Student: The site on this target, the ribonuclease VapC from an Omnitrophica bacterium, holds a lone tryptophan among nonpolar and charged neighbours. The binder is an 83-residue helical minibinder.

Target: MSAIVIDASVAVKWFLPEIHAEAAGRVLKSRRKLLAPDLIWAEIGNTLWKKNLRREITLKESHEILQDFLRFPLHICSSKALLNTAWSLAIQHNISVYDSLYLALAIGSDCCLITADRKFYESLRGKAIGKKVVWVEDAK

Starting binder: GEDDDELWEAYEALFDAYIRLQRRYGRRHRSDRRFRLLRRLRQLFMEFREADEDGSGNSEEKRQILIEMYEAIKELEKELDEE

The two are predicted to dock like this:
């Protein structure tokens, strides 16, 4: 069974009606294993927290979505196990260690990373490593 | 097996219907009934994927999940048509 790495920018769109939600949803049609570093849990929590602060969702909605997401069958890889590779990538490409954890997982699993984070995607265009990163609207 | 592939194709069709319904709701999904139906569908998708990943012996469970997905989608379509 093949795999893909997803990040919080994609995963949050499975539960919220945002731009690119249809494309993010199509990722769930794929029979591939969904991989992520354990950092993704904190990132989802932070996203829901900010949306509640901005009154885009109620507290009740944010709690319910968080519980649904925690039960989602993601295949989680330890950030500690990824850190050496992620640190090297961060230094080499001048990207955050947080983003590099996702890249490290994609490289280590010999698969692509699908993202809906425009700034992250654009920062890697033109680099060889950017070929591992697929824009959510271009994911098959 | 071939039964598992047919069930996955049914999952994909129901998932496409869900995505279309989610887009029609847009950012306005404050109705408690609509919110609960969408939440139920997302839970059913998770259960189906988990059953499919567990492998052999899950065909009856997957069929039951697909029936519940279909029923929830029909309820959502009826709600949208009545607006």
């Amino acid at each position: 069974m093949s795999a893909i790495v997803i990040d919080a920018s994609v995963a949050v769109k499975w539960f919220l009606p945002e731009i690119h939600a249809e494309a993010a949803g199509r990722v769930l049609k794929s029979r591939r294993k969904l991989l992520a570093p354990d950092l993704i849990w904190a990132e989802i929590g932070n996203t829901l927290w900010k949306k509640n602060l901005r009154r885009e969702i109620t507290l009740k909605e944010s709690h319910e979505i968080l519980q649904d997401f925690l039960r989602f069958p993601l295949h989680i890889c330890s950030s500690k196990a990824l850190l050496n590779t992620a640190w090297s990538l961060a230094i080499q490409h001048n990207i955050s260690v947080y983003d590099s954890l996702y890249l490290a997982l994609a490289i280590g699993s010999d698969c692509c990373l699908i993202t809906a984070d425009r700034k992250f995607y654009e920062s890697l265009r033109g680099k060889a490593i950017g070929k591992k990163v697929v824009w959510v609207e271009d994911a098959k | 097996g071939e039964d598992d592939d047919e069930l996955w194709e049914a999952y994909e069709a129901l998932f496409d219907a869900y995505i279309r319904l989610q887009r029609r709701y847009g950012r306005r999904h404050r109705s408690d009934r609509r919110f609960r139906l969408l939440r139920r569908l997302r839970q059913l998708f998770m259960e189906f994927r988990e059953a499919d990943e567990d492998g052999s012996g899950n065909s009856e469970e997957k069929r039951q999940i697909l029936i519940e997905m279909y029923e929830a989608i029909k309820e959502l379509e009826k709600e949208l048509d009545e607006e």

Tutor: Every structure and outcome here is computed, not measured. Each design mutates the parent, meaning the best binder so far.

Student: Binder Phe35, in the second helix, lies against target Glu61 and Glu64. Is Phe35Arg a stronger binder?

Tutor: No, it is predicted to be equivalent, so the parent stays. The arginine ends up near target Lys60, a like charge, and forms no salt bridge with either glutamate.

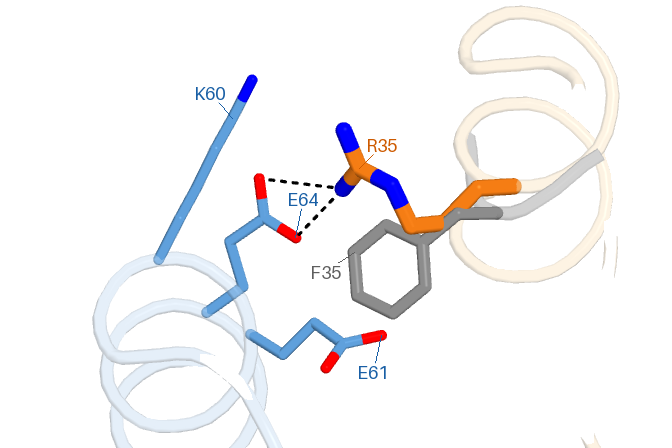
Phe35Arg near target Lys60, Glu61 and Glu64, with the old side chain gray, the new one orange and target residues blue. Dashes in these pictures mark polar contacts in a single prediction; the description keeps to bonds found in a majority of the models.

Student: Arg27, in the first helix, only grazes target Glu56. Is Arg27His an improvement?

Tutor: No, it is modelled as on par and is not kept. Histidine touches target Pro17 and hydrogen-bonds to its backbone, apparently to little effect.

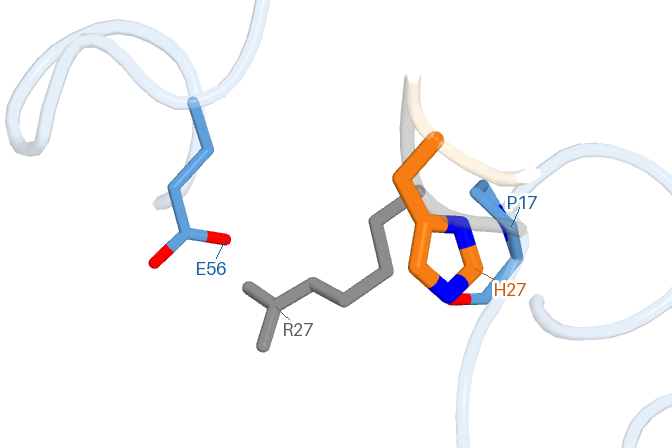
Arg27His with target Pro17 and Glu56.

Student: The binder's Phe15 rests on target Gly25, Leu28 and Lys29. Which way does binding move with Phe15Val?

Tutor: Upward, in the prediction, making this the new parent. Valine touches only Lys29, so the contacts don't explain the gain; perhaps less bulk lets the helix settle better.

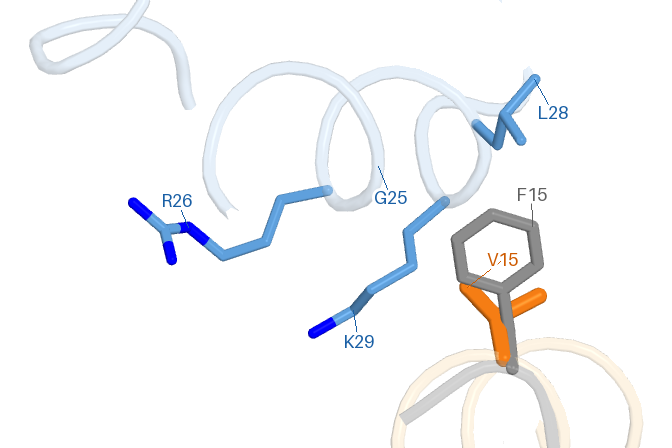
Phe15Val with target Gly25, Leu28 and Lys29.

Student: Arg36 has no lasting contact with the target. Might Arg36Gln bind more poorly?

Tutor: No, it is expected to bind better, and it carries forward. Glutamine hydrogen-bonds to target Glu64, and binder Asp32 gains a salt bridge with target Lys60. These may outweigh contacts lost nearby.

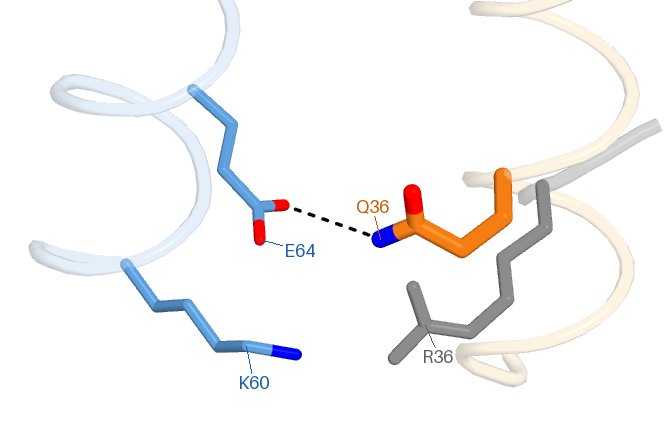
Arg36Gln with target Lys60 and Glu64.

Student: Binder Arg28 sits in a loop without a regular partner, while Arg42 leans on target Phe15. Is binding lower or higher after Arg28Ser/Arg42Phe?

Tutor: Predicted binding is higher, and both are kept. Ser28 also lacks a partner, but Phe42 meets target Trp14, Phe15, Asp68, Phe69 and Phe72. A ring plausibly suits that aromatic cluster better than a charge, though neither mutation is tested alone.

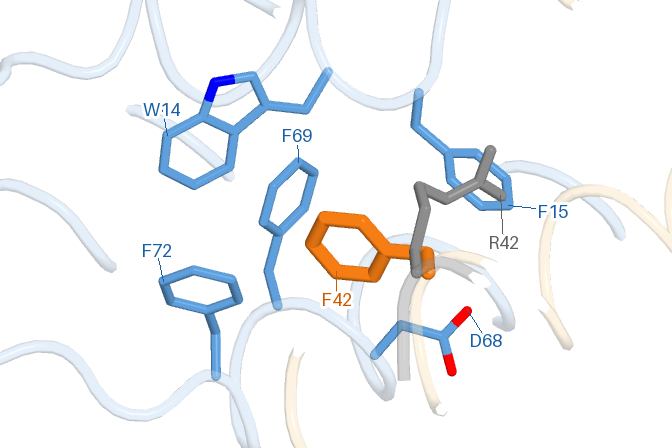
Arg42Phe with target Trp14, Phe15, Asp68, Phe69 and Phe72.

Student: Met46 touches target Arg71, Phe72 and Pro73. Is Met46Ala stronger than the parent?

Tutor: Yes, it is computed to be stronger and becomes the parent. Alanine retains only Phe72, while contacts shift along the binder's first helix, where Val15 now reaches target Leu28. Trimming the side chain may let the binder seat differently.

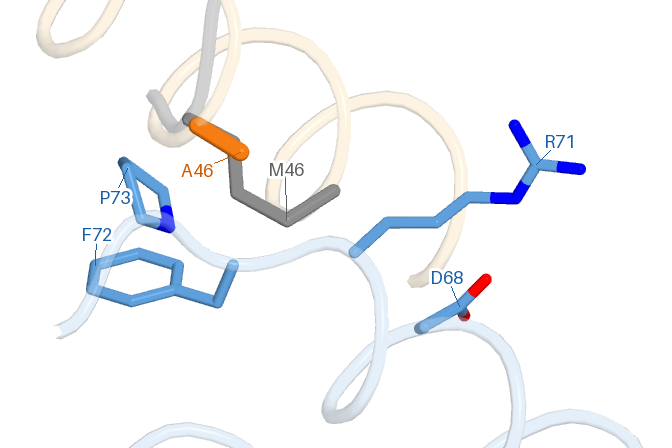
Met46Ala with target Arg71, Phe72 and Pro73.

Student: Trp8 covers target Ser30 and Arg31. Does Trp8Phe improve on that?

Tutor: No, the prediction puts it on par, and the parent stands. Phenylalanine keeps both contacts and adds target Lys29, so either ring seems to serve.

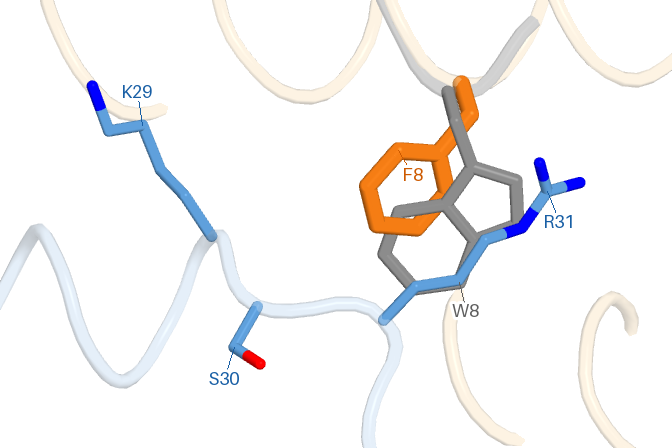
Trp8Phe with target Lys29, Ser30 and Arg31.

Student: Asp32 has that salt bridge with target Lys60. Where does Asp32Glu take binding?

Tutor: Nowhere; modelled binding stays flat, so Asp32 remains. Glutamate preserves the bridge but approaches the like charge of target Glu64, which may offset any benefit of its reach.

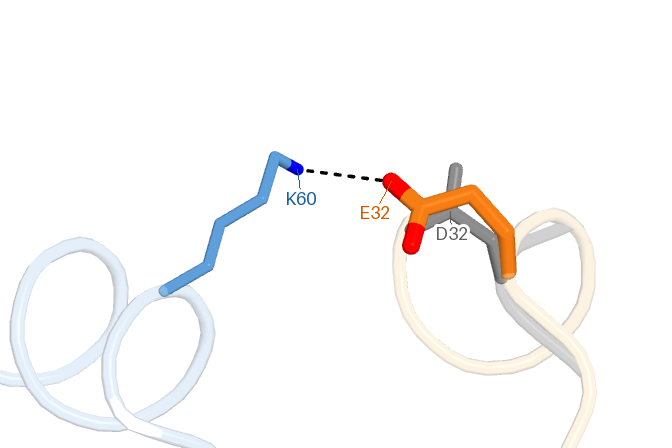
Asp32Glu with target Lys60.

Student: Gln43 hydrogen-bonds to target Asp68. Should we expect poorer binding from Gln43Arg?

Tutor: No, predicted binding is similar, and the parent is unchanged. Arginine makes a salt bridge with Asp68, perhaps worth no more than the hydrogen bond once the cost of shedding water is paid.

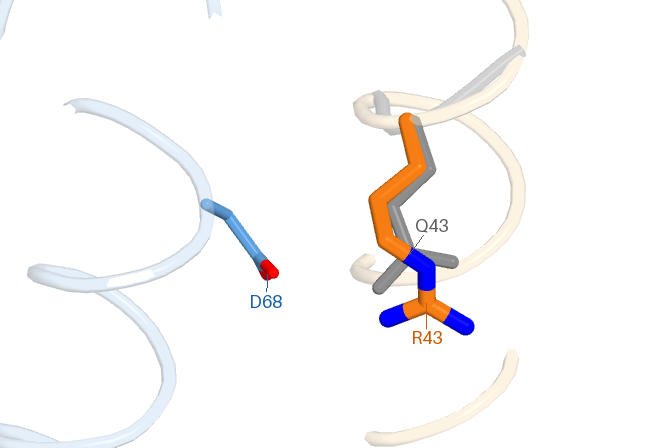
Gln43Arg with target Asp68.

Student: Trp8 still covers target Ser30 and Arg31, and Ile19 touches target Glu22 and Gly25. Binder Gln22 touches target Pro17 and hydrogen-bonds to the backbone of Trp14 and Phe15. Is binding lower or higher after Trp8Phe/Ile19Val/Gln22Lys?

Tutor: Higher, by prediction, and all three carry forward. Phe8 adds target Lys29 again, and Val19 keeps only Glu22. Lys22 bonds to the backbone of target Lys13 and Trp14 and lies along Phe15, Leu16 and Pro17. Its positive tip may suit the carbonyls at that helix end. Trp8Phe alone makes no clear difference, which points toward the other two without separating them.

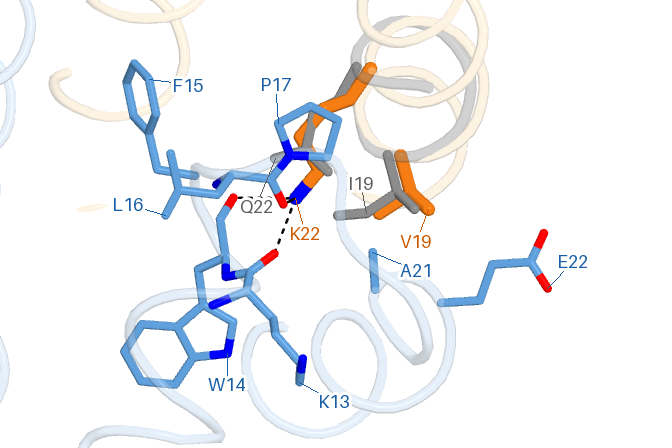
Gln22Lys and Ile19Val with target Lys13 through Pro17, Ala21 and Glu22.

Student: Val19 touches target Glu22, Glu50 touches target Pro73, and Phe35 now contacts target Phe15, Glu61, Glu64 and Ile65. Is Val19Ile/Phe35Leu/Glu50Ala stronger?

Tutor: No, it is predicted to be far weaker and is dropped. Ile19 regains target Gly25, but Leu35 loses Glu64 and Ile65, and Ala50 hardly reaches Pro73. Thinner packing is a likely cause, though no single mutation can be blamed.

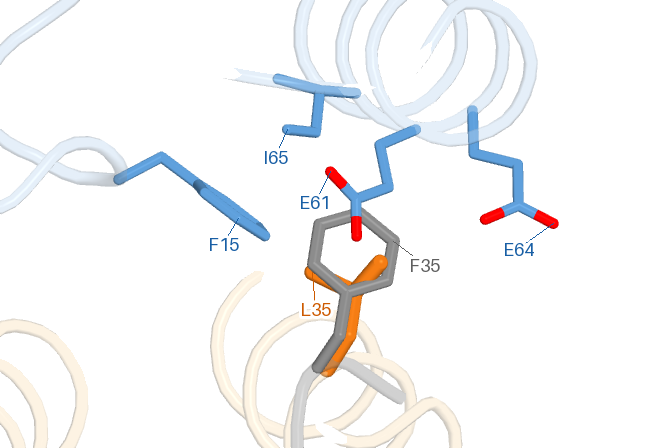
Phe35Leu with target Phe15, Glu61, Glu64 and Ile65.

Student: Tyr11 hydrogen-bonds to the backbone of target Leu28. Is Tyr11Phe an improvement?

Tutor: No, it is computed to be on par, so tyrosine stays. Without the hydroxyl the bond goes, but the ring rests against target Lys29, which may compensate.

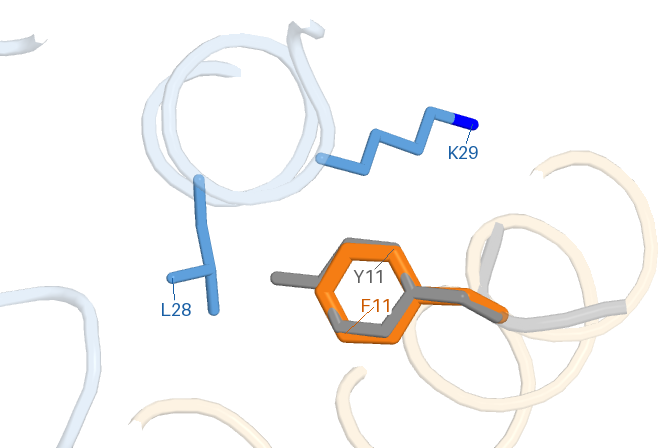
Tyr11Phe with target Leu28 and Lys29.

Student: Gln43 touches target Asp68 as well as hydrogen-bonding to it. Which direction does Gln43Asn move binding?

Tutor: Predicted binding stays flat, and the parent holds. The shorter amide keeps both interactions. Together with the arginine result, this suggests that several polar partners suit Asp68.

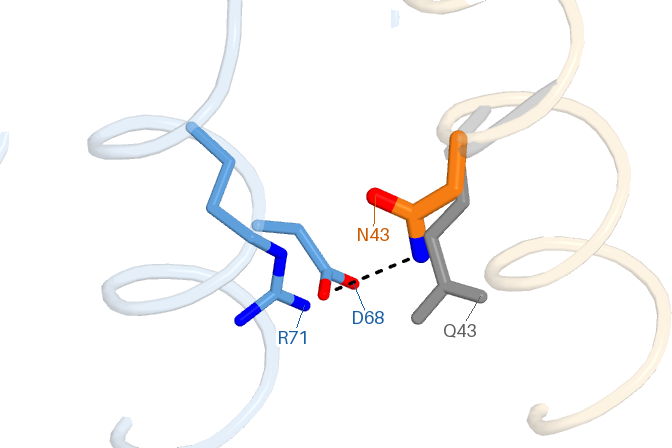
Gln43Asn with target Asp68 and Arg71.

Student: Phe35 still sits among target Phe15, Glu61, Glu64 and Ile65. Might Phe35Lys bind more poorly?

Tutor: Yes, much poorer binding is expected, and it is discarded. Lysine forms a salt bridge with Glu61 but gives up the ring's packing, and binder Lys22 loses target Leu16 and Pro17. Arginine is tolerated here in the starting binder, where Phe35 touches only the glutamates, so the ring may matter more once it also reaches Phe15 and Ile65.

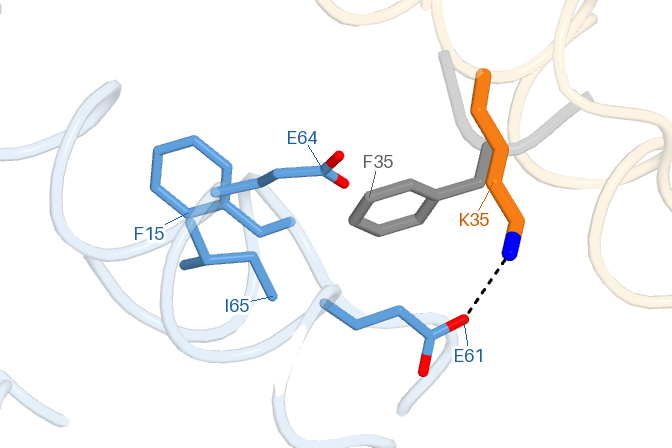
Phe35Lys with target Phe15, Glu61, Glu64 and Ile65.

Student: With Phe35 in that same setting, is binding lower or higher after Phe35Tyr?

Tutor: Neither; it is modelled as essentially the same, so Phe35 stays. Tyrosine keeps target Phe15, Glu61 and Ile65, and hydrogen-bonds to Glu64 and the Glu61 backbone. Binder Asp32 and Gln36 lose their polar links, possibly cancelling that gain.

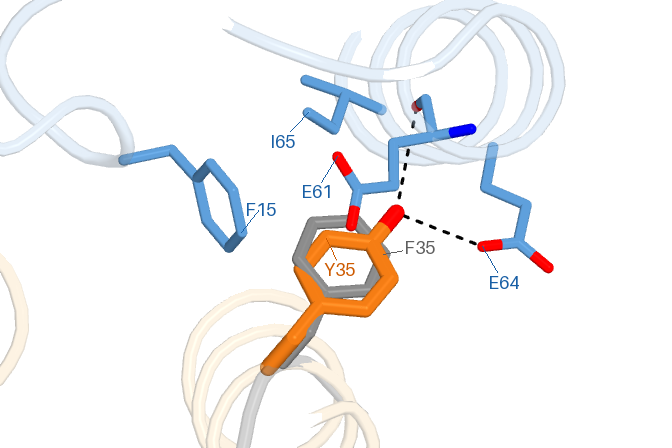
Phe35Tyr with target Phe15, Glu61, Glu64 and Ile65.

Student: Arg23 forms a salt bridge with target Glu22. Is Arg23Tyr a stronger binder?

Tutor: No, it is predicted to be equivalent and is not adopted. Tyrosine finds no consistent partner, which suggests that the bridge contributes little.

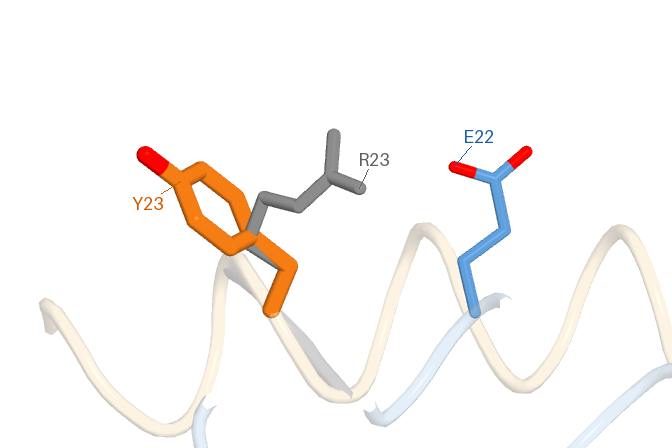
Arg23Tyr with target Glu22.

Student: Tyr18 hydrogen-bonds to the backbone of target Trp14. Does Tyr18Glu improve on the parent?

Tutor: No, the prediction shows a large step backward, so tyrosine stays. Glutamate only brushes target Trp14 and Phe15, and binder Gln43 and Arg49 lose contact with target Asp68 and Phe72, respectively. A carboxylate cannot normally donate to a backbone carbonyl, and it is probably costly beside aromatic rings.

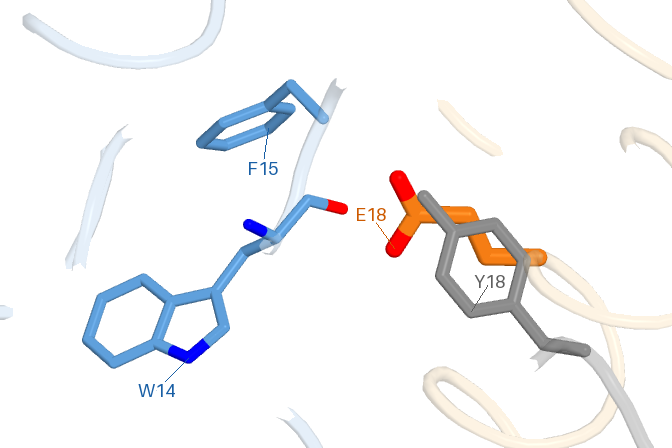
Tyr18Glu with target Trp14 and Phe15.

Student: Which design is best overall?

Tutor: The one carrying Trp8Phe/Phe15Val/Ile19Val/Gln22Lys/Arg28Ser/Arg36Gln/Arg42Phe/Met46Ala. It is predicted to bind far better than the starting binder, with a confidently modelled interface.

Its sequence: GEDDDELFEAYEALVDAYVRLKRRYGRSHRSDRRFQLLRRLFQLFAEFREADEDGSGNSEEKRQILIEMYEAIKELEKELDEE

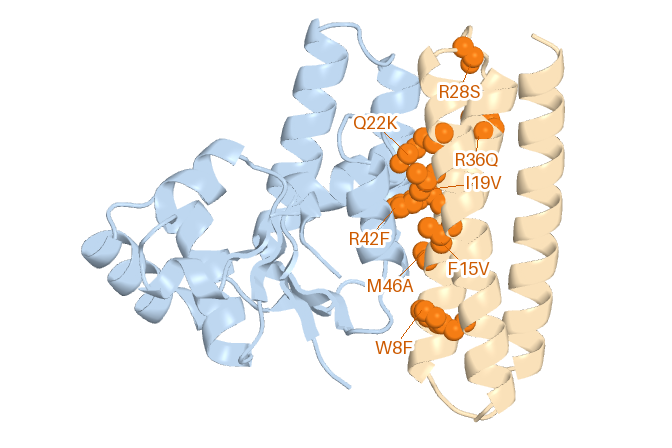
The whole final complex, with the target pale blue, the binder pale orange and side chains that differ from the start as orange spheres.

Student: So what does this target want from a binder?

Tutor: The predictions favor aromatic rings around target Trp14 and Phe15: tyrosine at binder position 18, phenylalanine or tyrosine at 35, and probably phenylalanine at 42, reaching target Phe69 and Phe72. They favor small nonpolar side chains at 15 and 46, glutamine at 36 facing target Glu64, and, less certainly, lysine at 22 with valine at 19. Binder Arg49 bonds to the backbone of target Leu28, Ser30 and Arg32 in both the starting and final models, though its importance is untested.

Positions 8 and 11 accept either ring tried, 32 either acid and 43 several polar side chains, while 23 and 27 seem to matter little. The predictions argue against restoring bulk at 15 or 46, and above all against glutamate at 18 or lysine at 35 in the refined interface, even when that lysine gains a salt bridge.